Interviewer: What is the target, and where is the binder meant to sit?

Designer: It is a homing endonuclease LAGLIDADG domain-containing protein from Candidatus Pacearchaeota, or possibly one domain of it. The site is mostly helical, with some adjoining loop residues. Every structure here is a computed model of target and binder, and every outcome is a prediction from such models, not a measurement.

Interviewer: The target sequence is: MKLKPSAKMKRRYLLIRGGKKDIENAILDYIGILGWANSSPYFVGQKGKEWILAVNRKELDRVKASFAVYPEKIEVIKVSGTLRGIK

The starting binder, an antibody Fv numbered sequentially along each chain, is: VH: QVQLVQSGAEVKKPGSSVKVSCKASGYTFTKFAINWVRQAPGQGLEYLGIILPAVDIPNYNEKFKGRVTITADKSTSTAYMELSSLRSEDTAVYYCARRGPTLSKKNKYKYVWGQGTMVTVSS VL: DVVMTQSPLSLPVTLGQPASISCRSSQSLQFSEEKIFLYWFQQRPGQSPRRLIYQASNRDSGVPDRFSGSGSGTDFTLKISRVEAEDVGVYYCMQNLDYSPTFGQGTKLEIK

Backbone model:
């Protein structure tokens, strides 16, 4: 019997201190346009000086790595599987 | 001053492996990716792969997947590229390069290349 | 794979005269008006490559202003307004849409 799984994109939410353009450029610079498409980054909103970014769970590590190697400071404050957990 | 110093030239027999080292200095090793590129005699540049030392994640040109292994040692600030099952077509100068920012206009960090390592594959 | 095609492959130039090198990609390198994933490298004889131009038109630090890049979409040009002896070498365009960049075949610039 073959299961018929429906692969659903699961998201992770990041609370990020840094410029919006810097966050975008860091992702594009290290994983490119195709990596951008695969990670599907989406700015959900802003909390004070911090951005809430949604990304494909499968690409979370690459997105975090892109921030770590970007010359401008981009700090991930919190990661959560739910938007509510970002509070 | 940013420098990438590569290991010396090597002469190898077909079917063997080569491992080229690339020692970085003058910057924080974990803050930049290291690319590997080769150039066969009289030919253009060919990309092999990249490593992100901060998280030790390599990515490879599909043409070389299965034969190339790229690693980084954060404690010595050294990247390595190993190419296995060597053929005469693998005779080339092998370069490591620190990737510079491509999208940040406020940071003028250069794309920095190592001096190259000649690998000769002959019987 | 994104194919990068350069023209001409051999470019003899008289000192002090302009030079122009064309690069075409098999698919668009344009992410937005400002973000174009095309780069130019120079390799002088016996030396490692160096980056000249990033994002199609921006000079890297230390690159003389006689070098300029232009183009969008799939068609790009590197120009040298007045060729100097130190400009001898091979020029490559490169795309970087993902982890796996590809290079043009190279254009060998020589002084005639």
């Amino acid at each position: 019997m073959k299961l018929k799984p429906s692969a659903k994109m699961k998201r992770r939410y990041l609370l990020i201190r840094g410029g919006k353009k810097d966050i975008e450029n860091a992702i594009l610079d290290y994983i490119g346009i195709l990596g951008w498409a695969n990670s599907s980054p989406y700015f959900v909103g802003q909390k004070g000086k911090e951005w809430i970014l949604a990304v494909n769970r499968k690409e979370l590590d690459r997105v975090k790595a892109s921030f770590a190697v970007y010359p401008e400071k981009i700090e991930v404050i919190k990661v959560s599987g739910t938007l509510r957990g970002i509070k | 001053q940013v420098q990438l110093v590569q290991s010396g030239a090597e002469v190898k027999k077909p079917g063997s492996s080569v491992k080229v080292s690339c020692k970085a200095s003058g910057y924080t090793f974990t803050k930049f990716a290291i690319n590997w590129v080769r150039q066969a005699p009289g030919q253009g540049l060919e990309y092999l792969g990249i490593i992100l030392p901060a998280v030790d994640i390599p990515n490879y040109n599909e043409k070389f997947k299965g034969r190339v292994t790229i690693t980084a040692d954060k404690s010595t600030s050294t990247a390595y590229m190993e190419l296995s099952s060597l053929r005469s077509e693998d005779t080339a100068v092998y370069y490591c390069a620190r990737r510079g920012p491509t999208l940040s206009k406020k940071n003028k960090y250069k794309y920095v290349w190592g001096q190259g390592t000649m690998v000769t594959v002959s019987s | 794979d994104v194919v990068m095609t350069q023209s001409p492959l051999s470019l003899p130039v008289t000192l002090g005269q302009p030079a122009s090198i064309s690069c075409r990609s098999s698919q668009s390198l344009q992410f937005s008006e400002e973000k174009i994933f095309l780069y130019w490298f120079q390799q002088r004889p016996g030396q490692s490559p160096r980056r000249l131009i990033y994002q199609a038109s921006n000079r890297d630090s230390g690159v003389p202003d006689r070098f300029s890049g232009s183009g969008s979409g799939t068609d790009f040009t590197l120009k040298i307004s007045r060729v100097e002896a130190e400009d001898v070498g091979v020029y490559y365009c490169m795309q970087n849409l993902d982890y796996s960049p590809t290079f043009g075949q190279g254009t060998k610039l020589e002084i005639k």

For the first round, evaluate the effect of heavy S104T on affinity.

Designer: No discernible effect is predicted. Threonine adds a methyl group to this position in CDR-H3, the third heavy-chain binding loop, and keeps the hydroxyl. Neither the start nor the variant can be placed reliably on the target, so there are no contacts to interpret. The start remains the best design so far.

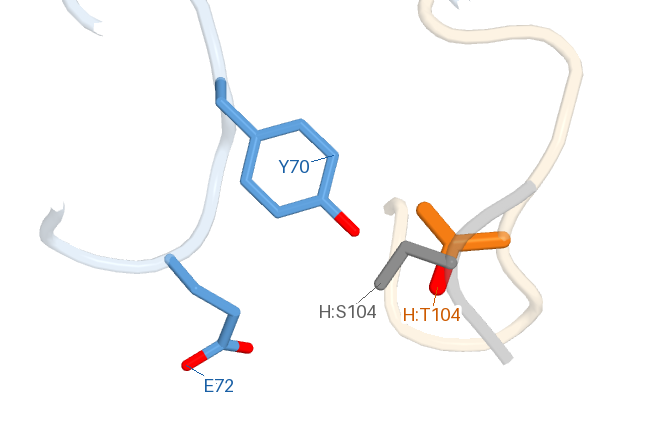
Heavy S104T near target Tyr70 and Glu72, with the old side chain gray, the new one orange and target residues blue. In every panel, a dashed line is a polar contact in that particular model; a bond that most other predictions lack is treated as absent in the text.

Interviewer: Is binding better after heavy T102H, or not?

Designer: Not better; it is predicted to be about the same. An imidazole ring replaces a small hydroxyl-bearing side chain in CDR-H3, but how the antibody docks remains uncertain. Threonine stays.

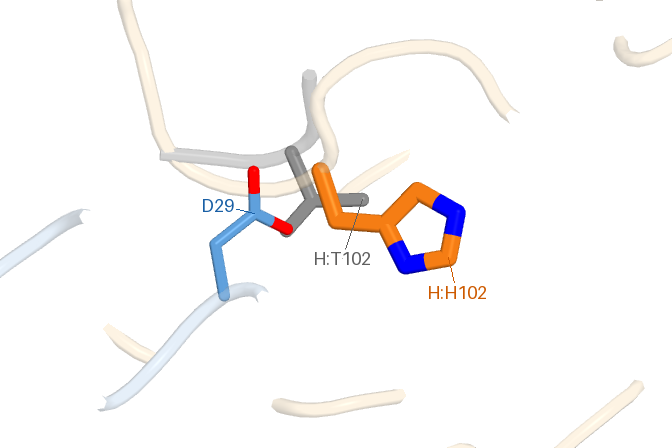
Heavy T102H beside target Asp29.

Interviewer: Does the light F31A variant retain less affinity than the start?

Designer: No, it is expected to retain about as much. With the aromatic ring removed from CDR-L1, the alanine rests against target Ile33. The start offers no dependable geometry for comparison, so this says little about what the ring contributes. The substitution is not kept.

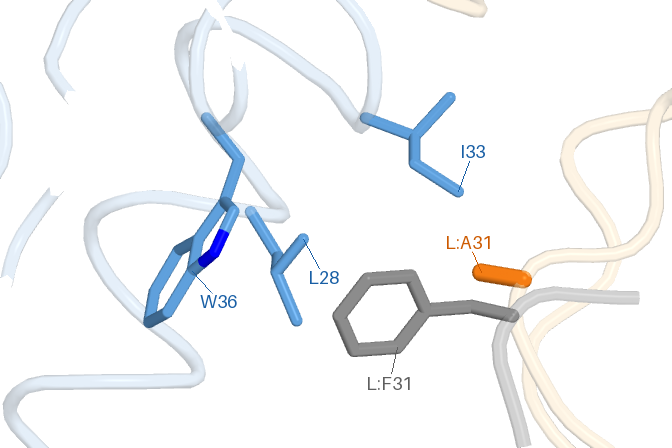
Light F31A with target Leu28, Ile33 and Trp36.

Interviewer: How does heavy I57L change affinity?

Designer: It probably raises it, going by the prediction. Where the docking was uncertain with isoleucine, this CDR-H2 leucine lies against target Arg62. The two side chains are equal in size but branch at different carbons, so shape may be what matters, perhaps in fitting the hydrocarbon stretch of the arginine. This becomes the best design so far.

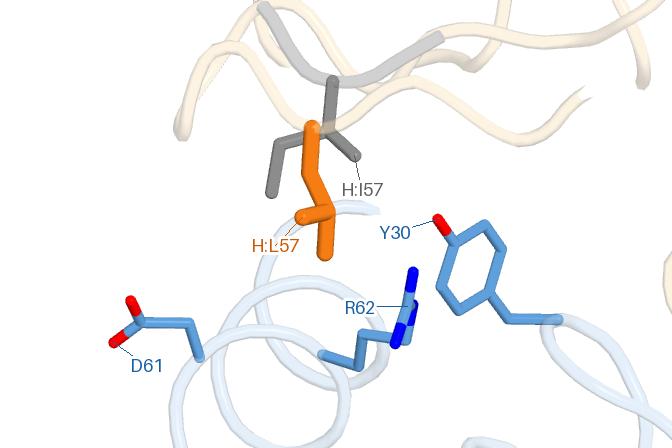
Heavy I57L with target Tyr30, Asp61 and Arg62.

Interviewer: Rate light L97A as positive, negative or null for affinity.

Designer: Positive, most likely, as modelled. In CDR-L3, leucine touches target Ile33 and shares a backbone-to-backbone hydrogen bond with it. Alanine keeps these contacts and extends the backbone bonding to target Leu34. A smaller side chain may let the loop settle closer to the target's main chain.

That seems to outweigh losses elsewhere: heavy Val55 parts from target Ala65, and light Lys35 from target Leu28. The alanine is carried forward.

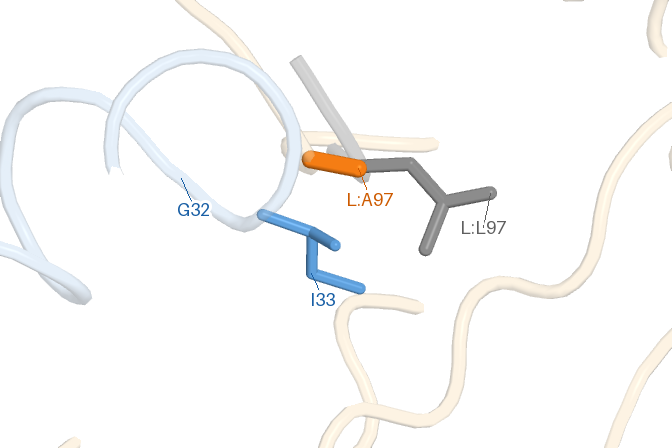
Light L97A beside target Gly32 and Ile33.

Interviewer: After heavy L57I, does the binder attach better than before?

Designer: No, it is predicted to attach less well. Restoring isoleucine trades packing against target Arg62 for packing against target Asp61. Heavy Val55 regains target Ala65, but apparently that does not compensate. Leucine is thus favored with or without light L97A, which supports the idea that branching matters here, and it stays.

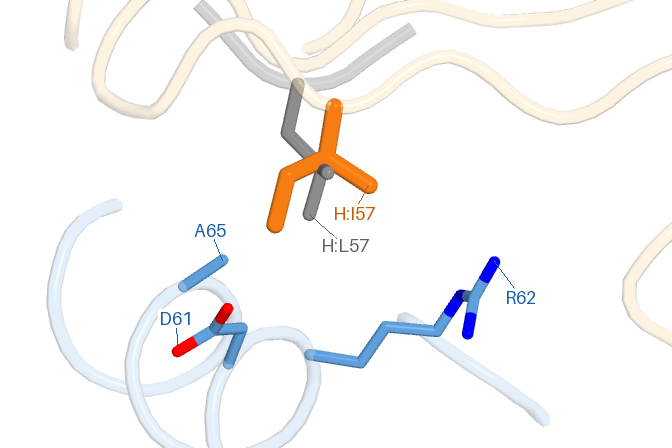
Heavy L57I with target Asp61, Arg62 and Ala65.

Interviewer: Evaluate the effect of heavy L103H.

Designer: Predicted affinity decreases. This CDR-H3 leucine nestles against target Asn25, Leu28 and Asp29, and its backbone hydrogen-bonds to that aspartate. Histidine instead touches and hydrogen-bonds to target Tyr70, while neighboring heavy Ser104 loses its hold on target Tyr70, Pro71 and Glu72.

There are gains: heavy Phe32 meets target Pro71, heavy Thr102 packs against target Asp29, and heavy Tyr109 bonds to target Glu72. Still, the polar ring seems to draw the loop out of a better arrangement. Leucine is retained.

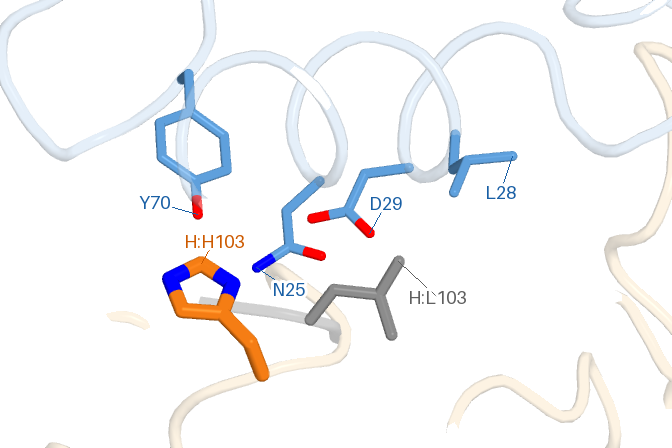
Heavy L103H with target Asn25, Leu28, Asp29 and Tyr70.

Interviewer: Is binding better after heavy L52V, or not?

Designer: Better, yes, and by a large margin in the prediction. Leucine and valine touch the same hydrophobic patch from CDR-H2, made of target Tyr30, Ala65 and Val69. The differences lie elsewhere. Heavy Val55 recovers target Ala65, heavy Leu57 adds target Asp61, and the backbone of heavy Leu103 bonds to target Asn25, although heavy Thr102 gives up a hydrogen bond to target Asp29.

The shorter valine plausibly covers the patch while allowing the surrounding loops to seat more closely. This is now the best design so far.

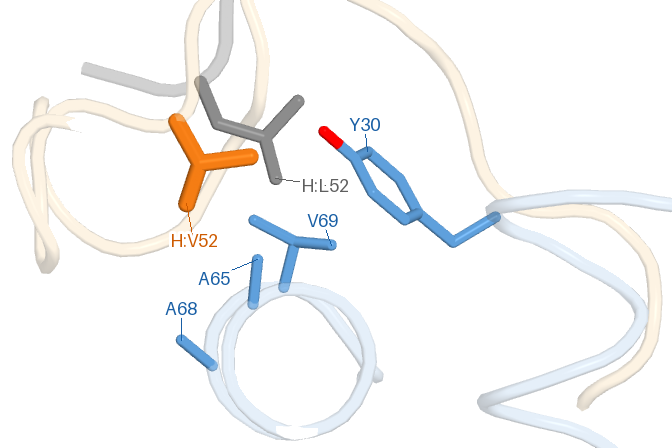
Heavy L52V with target Tyr30, Ala65, Ala68 and Val69.

Interviewer: Does the heavy V52M variant retain less affinity than that design?

Designer: Yes, far less, as computed. Methionine still reaches target Tyr30, Ala65 and Val69, and heavy Asn59 even gains a hydrogen bond to target Arg62, so the contacts alone do not explain the drop. Since leucine and methionine both trail valine, I infer that the space suits a compact side chain. Valine stays.

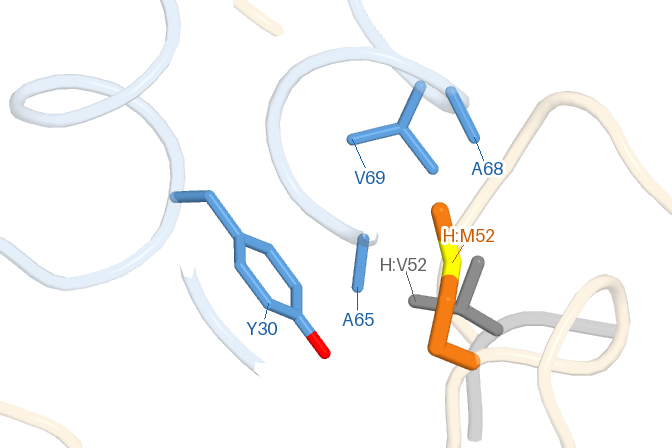
Heavy V52M with target Tyr30, Ala65, Ala68 and Val69.

Interviewer: How does heavy N107S change affinity?

Designer: The prediction is that it probably leaves it unchanged. Like asparagine, serine in this CDR-H3 position leans on target Pro71 and hydrogen-bonds to target Glu72. Either small polar side chain appears able to serve the carboxylate, and the design keeps asparagine.

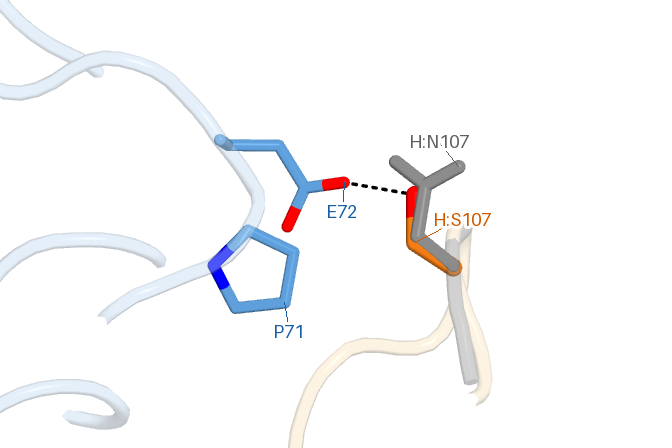
Heavy N107S beside target Pro71 and Glu72.

Interviewer: Rate heavy L103F as positive, negative or null.

Designer: Null, most likely, for predicted affinity. Phenylalanine preserves leucine's packing against target Asn25, Leu28 and Asp29, along with the backbone hydrogen bonds, while light Tyr99 loses touch with target Ile31. A ring is tolerated here, which suggests that histidine's difficulty has more to do with polarity than bulk. The substitution is not adopted.

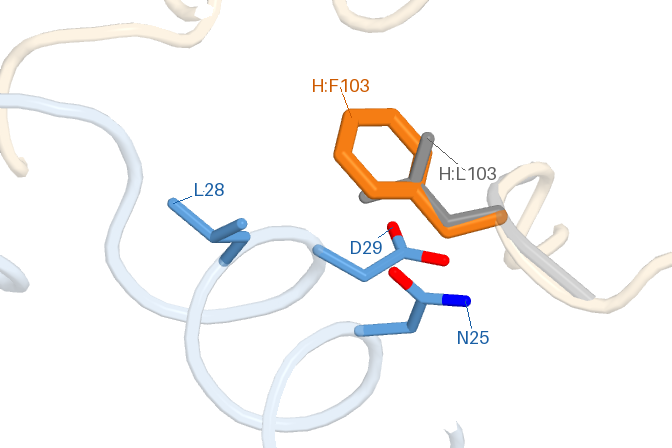
Heavy L103F with target Asn25, Leu28 and Asp29.

Interviewer: Say whether the binder attaches better after heavy A33V.

Designer: No, it is expected to attach less well. Alanine in CDR-H1 only grazes target Tyr30 and Val69, and valine presses against them more fully. But heavy Val52 then loses target Val69, and heavy Arg99 loses both its packing against target Tyr30 and its hydrogen bond to the backbone of target Asp29.

A new bond from heavy Asn59 to target Arg62 does not appear to make up for this. The added bulk probably crowds out useful neighbors, so alanine remains.

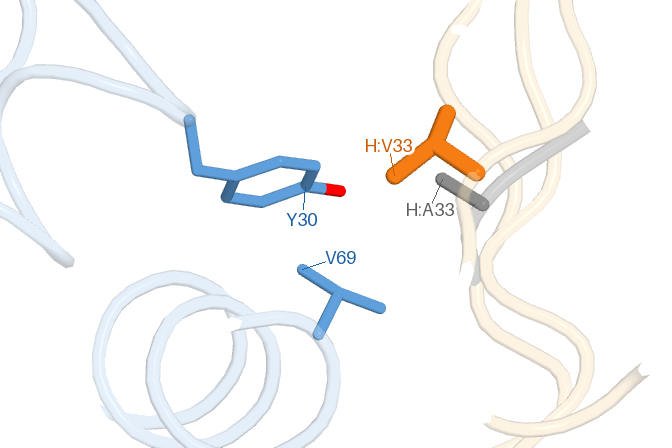
Heavy A33V beside target Tyr30 and Val69.

Interviewer: In this round, evaluate the effect of heavy V55K.

Designer: There is no discernible effect on computed affinity. Valine in CDR-H2 touches target Ala65, whereas the longer lysine stretches across target Lys64, Ala65 and Ala68. Heavy Asn59 also bonds to target Arg62. The extra contact may be offset by restraining a flexible side chain near another positive charge. Valine is kept.

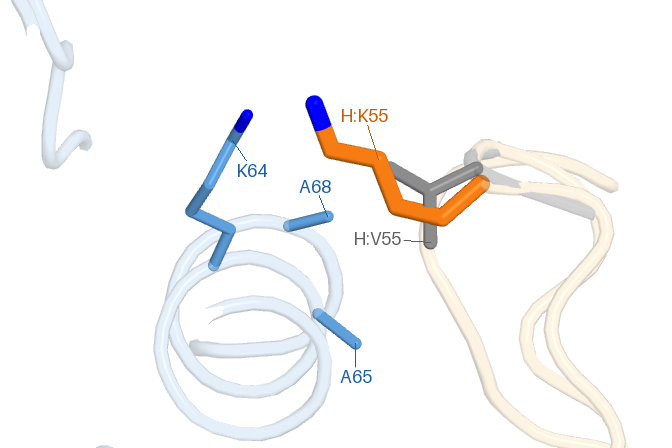
Heavy V55K with target Lys64, Ala65 and Ala68.

Interviewer: Is binding better after heavy I50V, or not?

Designer: Not better; essentially unchanged in the model. Isoleucine and valine each just brush target Tyr30 from CDR-H2, so trimming a carbon presumably takes little from the interface. Isoleucine stays.

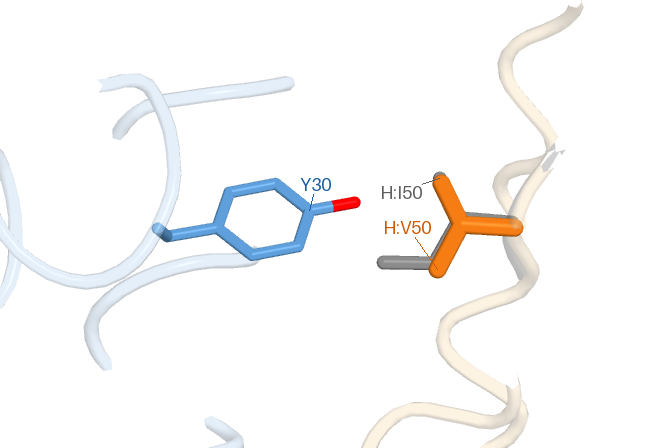
Heavy I50V beside target Tyr30.

Interviewer: Does the heavy S104Y variant retain less affinity than the best design so far?

Designer: No, it is predicted to retain about the same. Serine already sits against target Tyr70 and Pro71 and hydrogen-bonds to target Glu72. Tyrosine does likewise and also packs against the glutamate, while heavy Thr102 regains a bond to target Asp29. The small hydroxyl side chain may already supply what matters here, and it is retained.

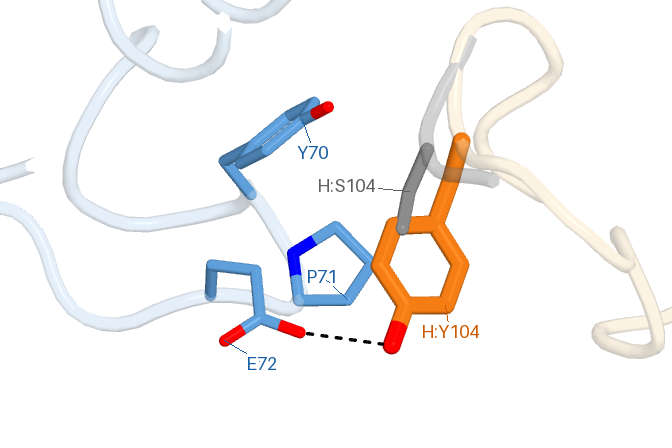
Heavy S104Y with target Tyr70, Pro71 and Glu72.

Interviewer: How does heavy L103M change affinity?

Designer: Probably very little, according to the model. Methionine keeps leucine's packing against target Asn25, Leu28 and Asp29, and its backbone hydrogen bonding extends to target Tyr70. With leucine, phenylalanine and methionine faring alike, this position seems to need a sizeable nonpolar group more than a particular shape. Leucine remains.

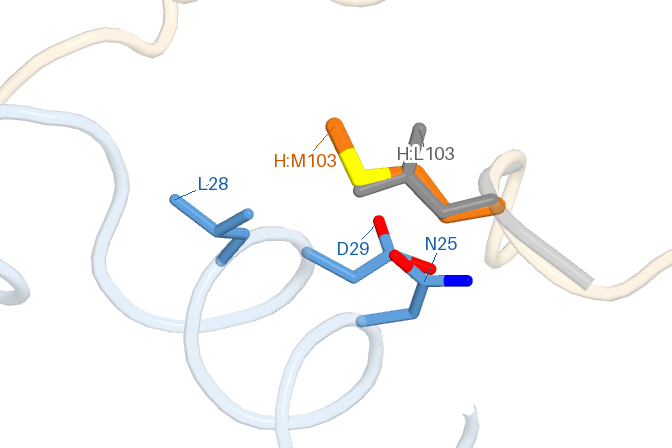
Heavy L103M with target Asn25, Leu28 and Asp29.

Interviewer: Rate light K35Q as positive, negative or null.

Designer: Most likely null for modelled affinity. Lysine and glutamine both hydrogen-bond from CDR-L1 to target Asn25. That partner is a neutral amide, so the positive charge appears dispensable. The design keeps lysine.

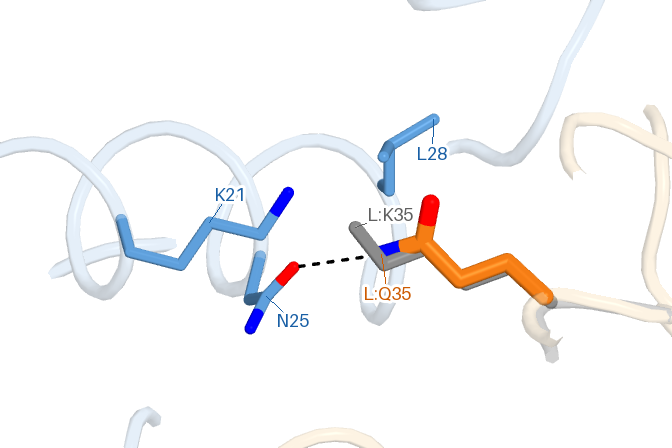
Light K35Q with target Lys21, Asn25 and Leu28.

Interviewer: Which design ranks best overall?

Designer: The one carrying heavy L52V+I57L and light L97A. It is predicted to bind far better than the start, and its interface is modelled with confidence.

Its sequence is: VH: QVQLVQSGAEVKKPGSSVKVSCKASGYTFTKFAINWVRQAPGQGLEYLGIIVPAVDLPNYNEKFKGRVTITADKSTSTAYMELSSLRSEDTAVYYCARRGPTLSKKNKYKYVWGQGTMVTVSS VL: DVVMTQSPLSLPVTLGQPASISCRSSQSLQFSEEKIFLYWFQQRPGQSPRRLIYQASNRDSGVPDRFSGSGSGTDFTLKISRVEAEDVGVYYCMQNADYSPTFGQGTKLEIK

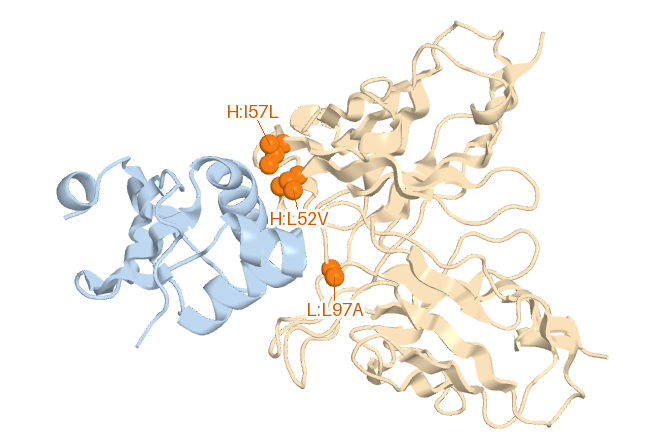
The whole final complex, with the target pale blue, the binder pale orange and side chains that differ from the start as orange spheres.

Interviewer: What does this target want from a binder?

Designer: The predictions favor closely fitted nonpolar side chains in CDR-H2: compact valine at heavy 52 against target Tyr30, Ala65 and Val69, and leucine at heavy 57 against target Asp61 and Arg62. In CDR-H3, they favor a sizeable hydrophobic residue at heavy 103 beside target Leu28. Heavy Arg99 forms a salt bridge with target Asp29, and heavy 104 and 107 accept different hydrogen-bonding side chains facing target Glu72.

On the light chain, they favor a small residue at 97, whose backbone pairs with target Ile33 and Leu34. Around it, the aromatic light Phe31, Phe37 and Tyr99 cover a hydrophobic surface that includes target Leu28, Ile33 and Leu34, though these rounds do not establish that the rings are required.

The predictions argue against longer side chains at heavy 52, isoleucine at heavy 57, histidine at heavy 103, and extra bulk at heavy 33 or light 97. They favor side chains that leave their neighbors room to reach the target over those that simply add contacts of their own.